Target, Probable Fe(2+)-trafficking protein from bacteria: MARMVHCVKLGREAEGLEKPPLKGEVGKRIFENVSKDAWRMWLEHSKMLINEYRLDLISEAGQRIWMTELDKYFFSGGTEAAQPPPDYVAPKDKQE

Starting antibody Fv, numbered sequentially along each chain: VH: QVQLVQSGAEVKKTGSSVKVSCKASGYTSTDYYMHWVRQAPGQALEWMGHFDLEDGSIKYNDKFKGRVTLTVDRSMSTAYMELSSLRSEDTAMYYCKTEGFFSNYWGQGTMVTVSS VL: DIVMTQSPDSLAVSLGERATINCKSSQSLLDSDQGLNFLTWYQQKPGQPPKLLIYWAEFRASGVPDRFSGSGSGTDFTLTISSLQAEDVAVYYCQNSLTGRLTFGQGTKVEIK

Here is the predicted structure of the unmutated complex.
């Protein structure tokens, strides 16, 4: 049975992701508020951003831009735009 | 820019154990697993197991029949792979590597030579 | 385990010509939930760890020249070097990570003809 979420992008109930697509608080937020279809729409949109900005998603700078644009795409870049870029997710390996 | 620095080369006798360390620095923590992969001389890469750095779960390649133990010391930012009951066919370069949505970094490798 | 099969095992290509390496997986690497193919390409030179070239089948890593490209979906993937350079002599590996159990192709050795 498909898990349903109220998708913030589609504005309706839709099939959700089976697991968070990212670790940490951002992944949880997407898992709870973004449908499978909306996530796929974002990934297609992000390909244009990657090409336009020449992003490398393995780099810190590339991830920061990608995450900023993700927040804008789903959450209007407003209230939740205060969330940190990926490097603000509590890094487990820096907990020494 | 994650850097993974592994411990130095080891020469071991059959039947003994080896413990390879992998210290991580300068990383960004998103969707992150620490994997161990080995490569015998002239051979392909072979996955040994992984440690999920978020929830602490571990998976092993059953080919090694419980000879592999993966651990992490979070206070030292160091992952460990221990291989017991060494055989000559365990002679290989051993790598740690990260794997995740945004993470794919390799250690420099640790050569382990097993002789009788 | 997902079996990764590369072809050819070795490839000799004239300088400036196109090199094409194929990788087949025994199961689809397309995560239907995310629509991403969990397939990675590496370049490895003697005495060095593998170097990341392409992730998620099609995305080029930082510092990788534009002549390298990845394509394919599901079970069939291709690494293309559009104009082979001398520094591209290496062994190339494909990797899957769909199940969290990494498996690798046997490698393809690329040489200058």
């Amino acid at each position: 049975m498909a898990r349903m979420v109220h998708c913030v992008k589609l504005g309706r109930e839709a099939e959700g992701l089976e697991k968070p697509p990212l670790k940490g608080e951002v992944g949880k937020r997407i898992f709870e508020n973004v449908s499978k279809d909306a996530w796929r729409m974002w990934l297609e949109h992000s390909k244009m951003l990657i090409n336009e900005y020449r992003l490398d998603l393995i780099s810190e700078a590339g991830q920061r831009i990608w995450m900023t644009e993700l927040d804008k795409y789903f959450f209007s870049g407003g209230t939740e735009a205060a969330q940190p870029p990926p490097d603000y997710v509590a890094p487990k390996d820096k907990q020494e | 820019q994650v850097q993974l620095v592994q411990s130095g080369a080891e020469v071991k006798k059959t039947g003994s154990s080896v413990k390879v360390s992998c210290k991580a620095s300068g990383y960004t923590s998103t969707d992150y697993y620490m994997h161990w992969v080995r490569q015998a001389p002239g051979q392909a890469l072979e996955w040994m197991g992984h440690f999920d750095l978020e929830d602490g779960s571990i998976k092993y390649n059953d080919k090694f029949k419980g000879r592999v133990t993966l651990t992490v010391d979070r206070s030292m930012s160091t992952a460990y792979m221990e291989l017991s009951s060494l055989r000559s066919e365990d002679t290989a370069m051993y790598y740690c590597k990260t794997e995740g949505f945004f993470s794919n970094y390799w250690g420099q490798g640790t050569m382990v030579t097993v002789s009788s | 385990d997902i079996v990764m099969t590369q072809s050819p095992d070795s490839l000799a290509v004239s300088l400036g010509e196109r090199a094409t390496i194929n990788c087949k997986s025994s199961q689809s690497l397309l995560d239907s939930d995310q629509g991403l193919n969990f397939l990675t390409w590496y370049q490895q030179k003697p005495g060095q760890p593998p170097k990341l070239l392409i992730y998620w089948a099609e995305f080029r890593a930082s510092g990788v020249p534009d002549r390298f490209s990845g394509s394919g979906s599901g079970t069939d993937f291709t690494l293309t070097i559009s104009s082979l350079q001398a520094e591209d002599v290496a062994v190339y590996y494909c990797q899957n990570s769909l199940t969290g159990r990494l498996t690798f192709g046997q490698g393809t050795k690329v040489e200058i003809k």

Every structure and effect on binding described here is computed, not measured.

## Mutant 1: CDR-H2 and CDR-L2

H:p.Asp52Trp removes a salt bridge to target Lys23, and L:p.Ser62Ala changes a contact with Asp56. (H: and L: mark the antibody's heavy and light chains; unprefixed residues are the target's.) The mutant ranks worse, so the start remains the working design. No reliable pose emerges, though trading a charged partner for a bulky ring is a plausible cost.

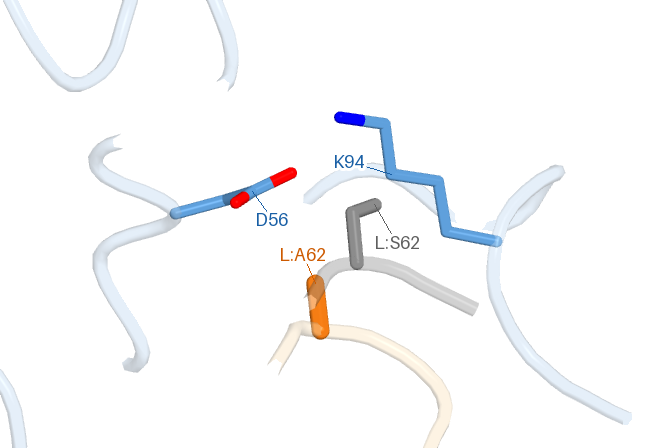
L:p.Ser62Ala near Asp56 and Lys94, with the old side chain gray, the new one orange and target residues blue. The close-ups each come from a single predicted structure, whose polar contacts are dashed; a bond that most other predictions lack is treated as absent in the text.

## Mutant 2: Two phenylalanines

H:p.Phe102Leu shrinks a CDR-H3 residue lying against Leu22, Leu57, Gln63, Trp66 and Met67, while L:p.Phe59Pro removes a CDR-L2 ring from Lys47 and Ile50. The pair ranks better and becomes the working design. The pose shifts: leucine keeps Leu57, Gln63 and Trp66, proline makes no lasting contact, and L:Leu52 reaches Ile58. With several contacts lost, the gain has no obvious explanation.

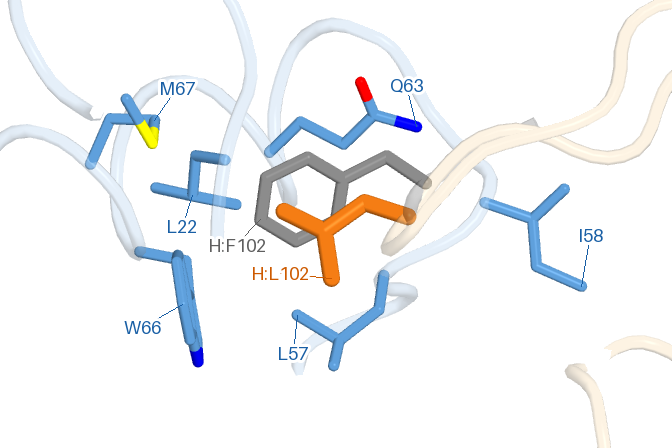
H:p.Phe102Leu with Leu22, Leu57, Ile58, Gln63, Trp66 and Met67.

## Mutant 3: CDR-H1 and CDR-L1

H:p.Tyr27Lys changes a contact with Glu60, and L:p.Gln34Ile replaces a side chain hydrogen-bonded to Trp39. This is a poorer predicted binder and is dropped. The pose moves again, with lysine still against Glu60 and isoleucine touching Pro21 and bonding to Trp39 through its backbone. Position L:34 may prefer a polar side chain.

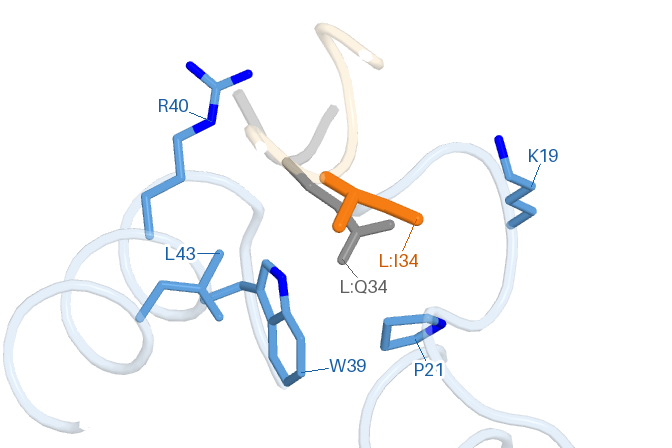
L:p.Gln34Ile with Lys19, Pro21, Trp39, Arg40 and Leu43.

## Mutant 4: Three loops

L:p.Gln34Asp revisits the Trp39 partner, while H:p.Gly100Ser and L:p.Pro59Met change residues with no lasting target contact. The trio ranks far better, and all three join the working design.

Aspartate keeps the Trp39 hydrogen bond and touches Leu43, methionine lies against Lys47 and Ile50, and serine stays off the target. Elsewhere, H:Phe101 reaches Leu43, while L:Asp31 and L:Asp33 engage Lys19. A flexible, greasy methionine plausibly suits the helix surface, but no mutation can claim the gain alone.

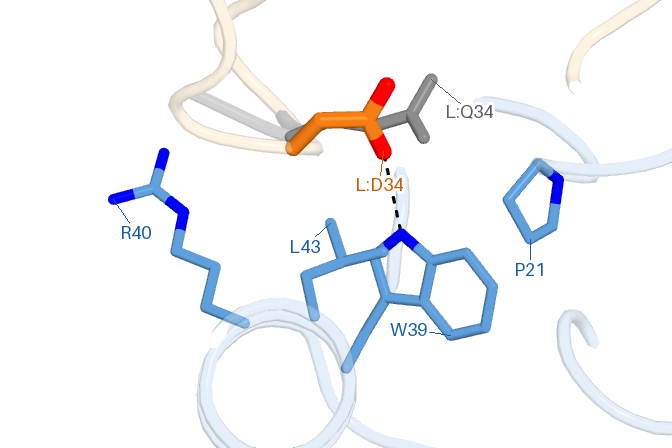
L:p.Gln34Asp with Pro21, Trp39, Arg40 and Leu43.

## Mutant 5: A shorter acid in CDR-L2

L:p.Glu58Asp shortens the salt-bridge partner of Lys47, and H:p.Asn104Thr changes a CDR-H3 residue that grazes Ile58. The ranking is essentially unchanged, and neither is kept. Aspartate hardly reaches Lys47, threonine sits clear of the target, and H:Ser103 gains a hydrogen bond to Gln63. The salt bridge looks dispensable.

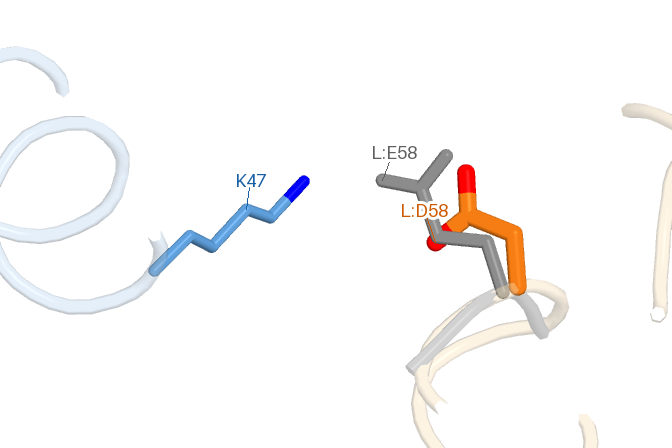
L:p.Glu58Asp beside Lys47.

## Mutant 6: The end of CDR-H3

H:p.Tyr105Leu replaces a ring that rests on Ile58 and hydrogen-bonds to its backbone. It comes with L:p.Glu58Asp, again at the Lys47 salt bridge. Predicted binding holds level, and the working design stands. Leucine only brushes Ile58 and aspartate loses Lys47, suggesting that neither original contact contributes much.

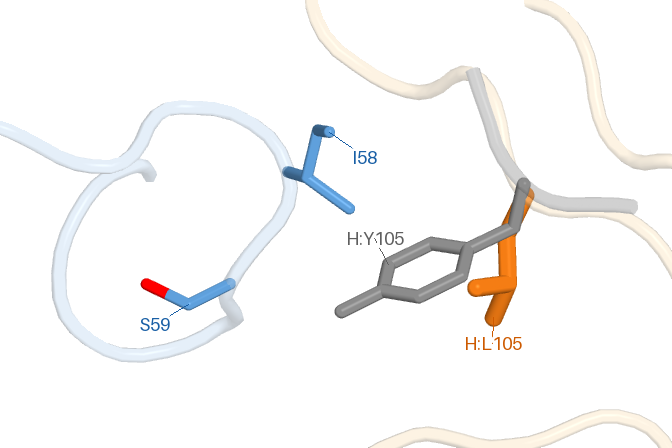
H:p.Tyr105Leu with Ile58 and Ser59.

## Mutant 7: A shorter acid in CDR-H2

H:p.Glu54Asp shortens a residue that pairs with Lys23 and bonds to the Gly24 backbone, while H:p.Tyr105Leu again alters the Ile58 contact. The mutant ranks about the same and is set aside. Aspartate still touches Lys23 and leucine touches Ile58, but their polar bonds are gone. H:Asp52 may be partner enough for Lys23.

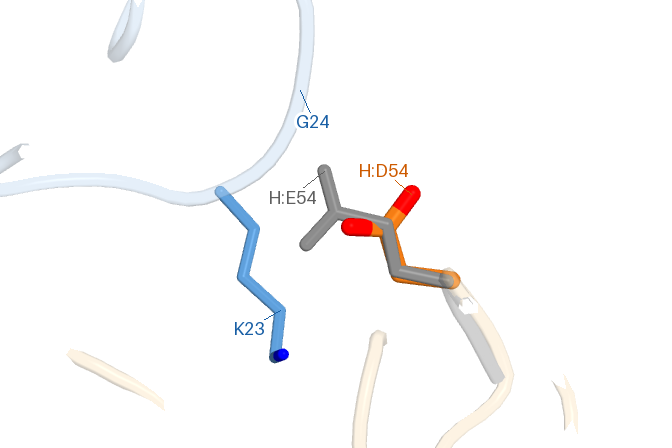
H:p.Glu54Asp with Lys23 and Gly24.

## Mutant 8: Glycine and threonine

H:p.Tyr105Gly takes the whole side chain away from Ile58, and L:p.Ser62Thr modifies a residue that bonds to Asp56 and touches Pro91. Again the ranking scarcely moves, so nothing carries forward. Glycine loses contact, while threonine stays against Asp56 and bonds to the Leu55 backbone. The tyrosine appears optional.

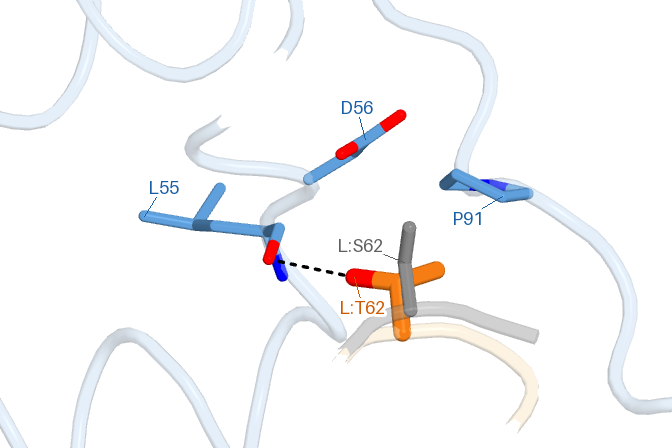
L:p.Ser62Thr with Leu55, Asp56 and Pro91.

## Mutant 9: CDR-L1 and the framework

L:p.Asp33Gly removes a side chain that touches Leu17 and Glu18, bonds to the backbone of Glu18 and Lys19, and pairs with Lys36. L:p.Tyr55Leu changes a framework contact with Leu57. Together they are predicted to destabilize the complex severely and are discarded.

Glycine only skims the site, leucine loses Leu57, and L:Asp34 lets go of Trp39 and Leu43. The aspartate may anchor CDR-L1, although the tyrosine could also account for the drop.

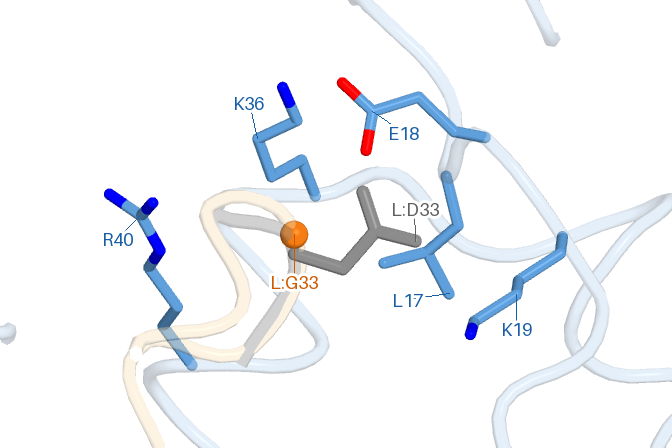
L:p.Asp33Gly with Leu17, Glu18, Lys19, Lys36 and Arg40.

## Mutant 10: Branched side chains

H:p.Leu102Ile reshapes the contact with Gln63, Trp66 and Met67, and L:p.Asp31Thr removes a salt bridge to Lys19. The result is a near tie, leaving the working design in place. Isoleucine covers Leu57, Gln63 and Trp66, so either aliphatic shape seems to fit. Threonine grazes Arg40, while hydrogen bonds form from H:Tyr105 to Gln63 and L:Ser32 to Lys36.

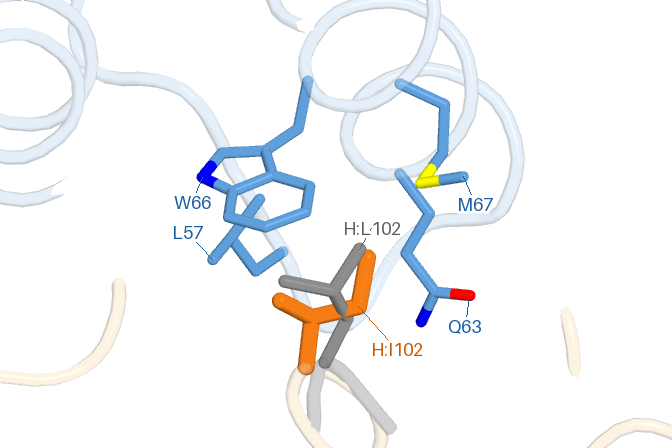
H:p.Leu102Ile with Leu57, Gln63, Trp66 and Met67.

## Mutant 11: Larger side chains

H:p.Gly26Gln sits at the fringe near Glu60, L:p.Ser32Leu changes a residue whose backbone bonds to Arg40, and L:p.Met59Tyr alters the contact with Lys47 and Ile50. This mutant ranks far worse and is dropped. The first two positions keep their contacts, but tyrosine misses Ile50 and L:Glu58 loses its salt bridge. A rigid ring may fit less well than methionine, though the blame cannot be separated.

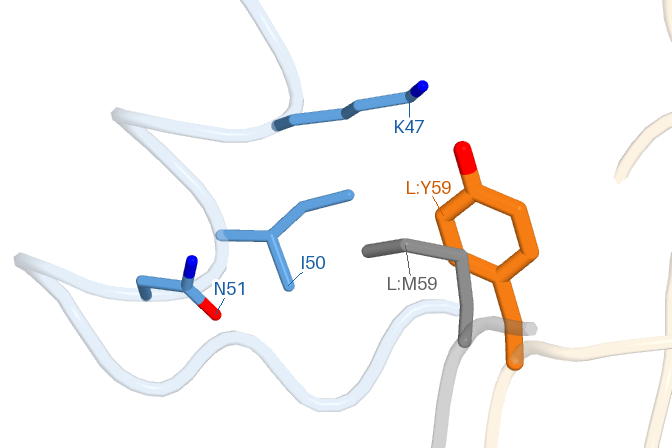
L:p.Met59Tyr with Lys47, Ile50 and Asn51.

## Mutant 12: Small hydroxyl groups

H:p.Asn104Thr returns at the edge of Ile58, now with L:p.Asp31Ser at the Lys19 salt bridge. The pair is predicted to stabilize the complex, and both enter the working design.

The new residues only brush Ile58 and Arg40, respectively, while H:Tyr105 bonds to Gln63 and L:Ser32 to Lys36. Those bonds also appeared in mutant 10 without a gain, so they do not fully explain this one.

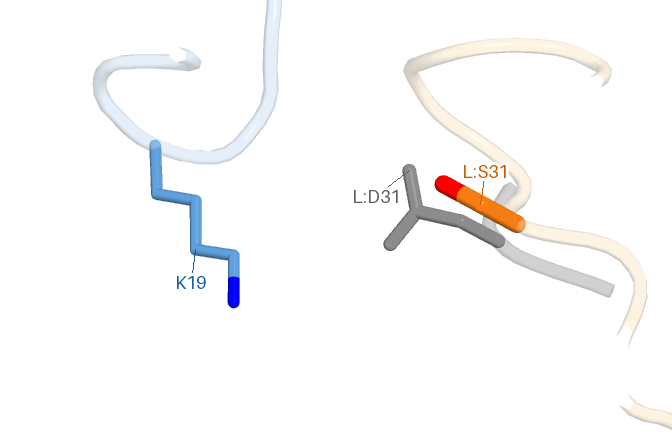
L:p.Asp31Ser beside Lys19.

## Mutant 13: Phenylalanine and serine

H:p.Leu102Phe restores the original ring against Gln63 and Trp66, and L:p.Asp33Ser changes the partner of Lys36 and the Glu18–Lys19 backbone. The outcome is a much poorer predicted binder, which is not kept. Phenylalanine adds Leu57 and Met67, but serine makes only glancing contacts, and the hydrogen bonds gained in mutant 12 disappear. Serine is probably too short to replace aspartate here.

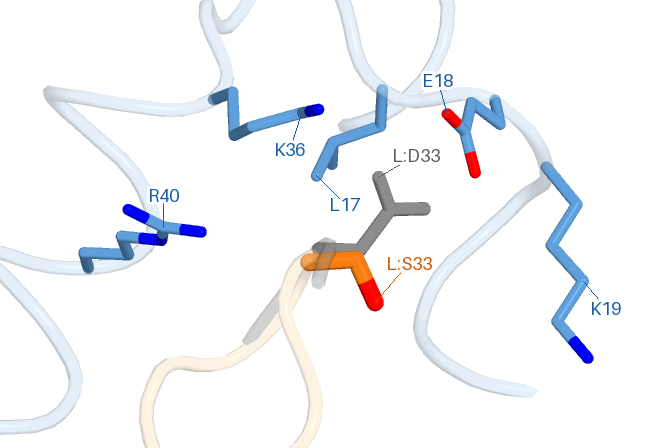
L:p.Asp33Ser with Leu17, Glu18, Lys19, Lys36 and Arg40.

## Mutant 14: Two aspartates

H:p.Asp52Ala and L:p.Asp33Thr remove the charges paired with Lys23 and Lys36, respectively. The mutant ranks worse, and the working design stands. Alanine loses the target. Threonine bonds to Glu18 and keeps the backbone link to Arg40, but misses Lys19 and Lys36. Either substitution could be responsible.

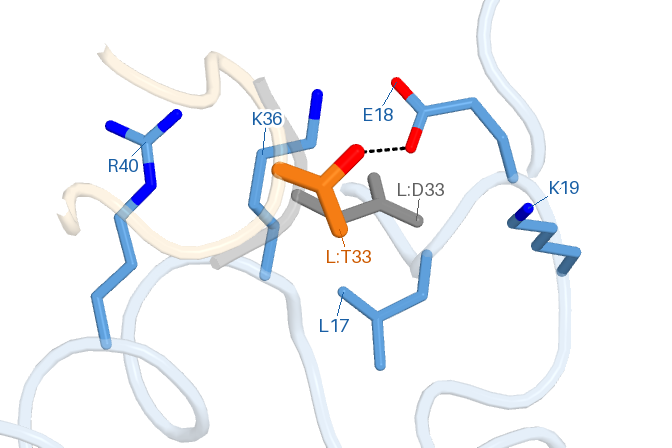
L:p.Asp33Thr with Leu17, Glu18, Lys19, Lys36 and Arg40.

## Mutant 15: Around Lys23 and Leu57

H:p.Asp52Gln and H:p.Glu54Thr neutralize both acids paired with Lys23, while L:p.Tyr55Val shrinks the residue against Leu57. Predicted binding falls sharply, and all three are discarded. Glutamine grazes Lys23, threonine touches it without a salt bridge, and valine loses Leu57. New CDR-H1 bonds to Gln63 do not compensate. Lys23 likely needs an acidic partner, though losing the tyrosine may matter too.

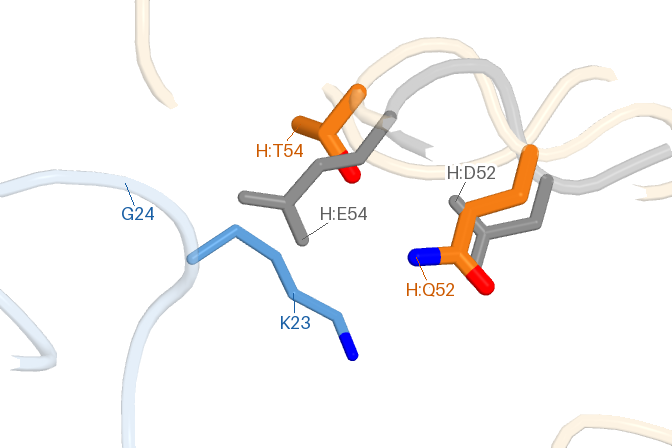
H:p.Glu54Thr and H:p.Asp52Gln with Lys23 and Gly24.

## Mutant 16: Close chemical relatives

H:p.Tyr105Phe removes the hydroxyl from a residue bonded to Ile58 and Gln63, and L:p.Asp33Asn neutralizes the partner of Lys36 and the Glu18–Lys19 backbone. The mutant ranks about level and is not adopted. Phenylalanine still rests on Ile58. Asparagine loses the salt bridge but keeps the bonds to the Glu18–Lys19 backbone, suggesting that these matter more than charge.

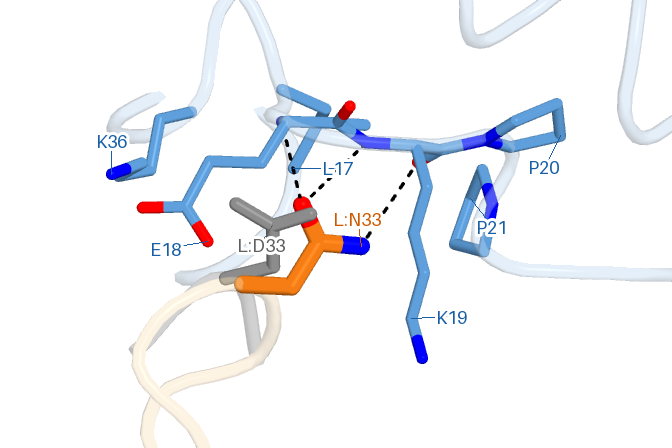
L:p.Asp33Asn with Leu17, Glu18, Lys19, Pro20, Pro21 and Lys36.

## What the predictions favor

The best design is mutant 12, which ranks far better than the start. It carries H:p.Gly100Ser, H:p.Phe102Leu, H:p.Asn104Thr, L:p.Asp31Ser, L:p.Gln34Asp and L:p.Phe59Met.

Its sequence: VH: QVQLVQSGAEVKKTGSSVKVSCKASGYTSTDYYMHWVRQAPGQALEWMGHFDLEDGSIKYNDKFKGRVTLTVDRSMSTAYMELSSLRSEDTAMYYCKTESFLSTYWGQGTMVTVSS VL: DIVMTQSPDSLAVSLGERATINCKSSQSLLSSDDGLNFLTWYQQKPGQPPKLLIYWAEMRASGVPDRFSGSGSGTDFTLTISSLQAEDVAVYYCQNSLTGRLTFGQGTKVEIK

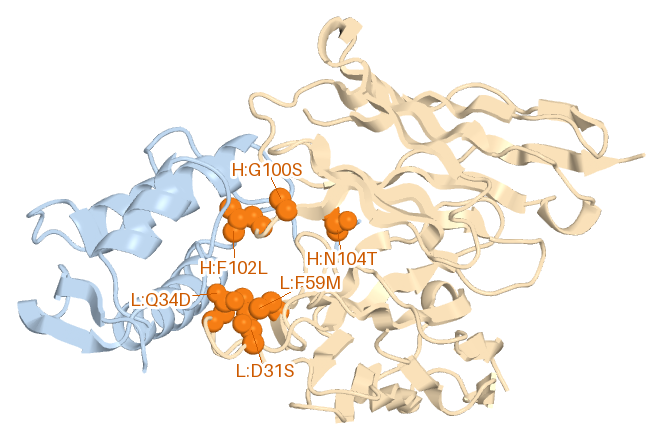
The final complex, with the target pale blue, the binder pale orange and side chains that differ from the start as orange spheres.

Since every mutant combines mutations, the preferences at individual positions are inferences. In CDR-L1, the predictions favor aspartate or asparagine at L:33 to hydrogen-bond with the Glu18–Lys19 backbone, aspartate at L:34 facing Trp39, and serine at L:31. Lys23 appears to want an acid, best kept at H:52.

The nonpolar surfaces are served by H:Phe101 and leucine or isoleucine at H:102 around Trp66, L:Met59 against Lys47 and Ile50, and L:Tyr55 on Leu57. Position H:105 is tolerant, and the acids at H:54 and L:58 can be shortened with little predicted effect.

The changes to avoid are those found in poorer predicted binders: glycine, serine or threonine at L:33, isoleucine at L:34, tyrosine at L:59, smaller aliphatic residues at L:55, and loss of the charge at H:52.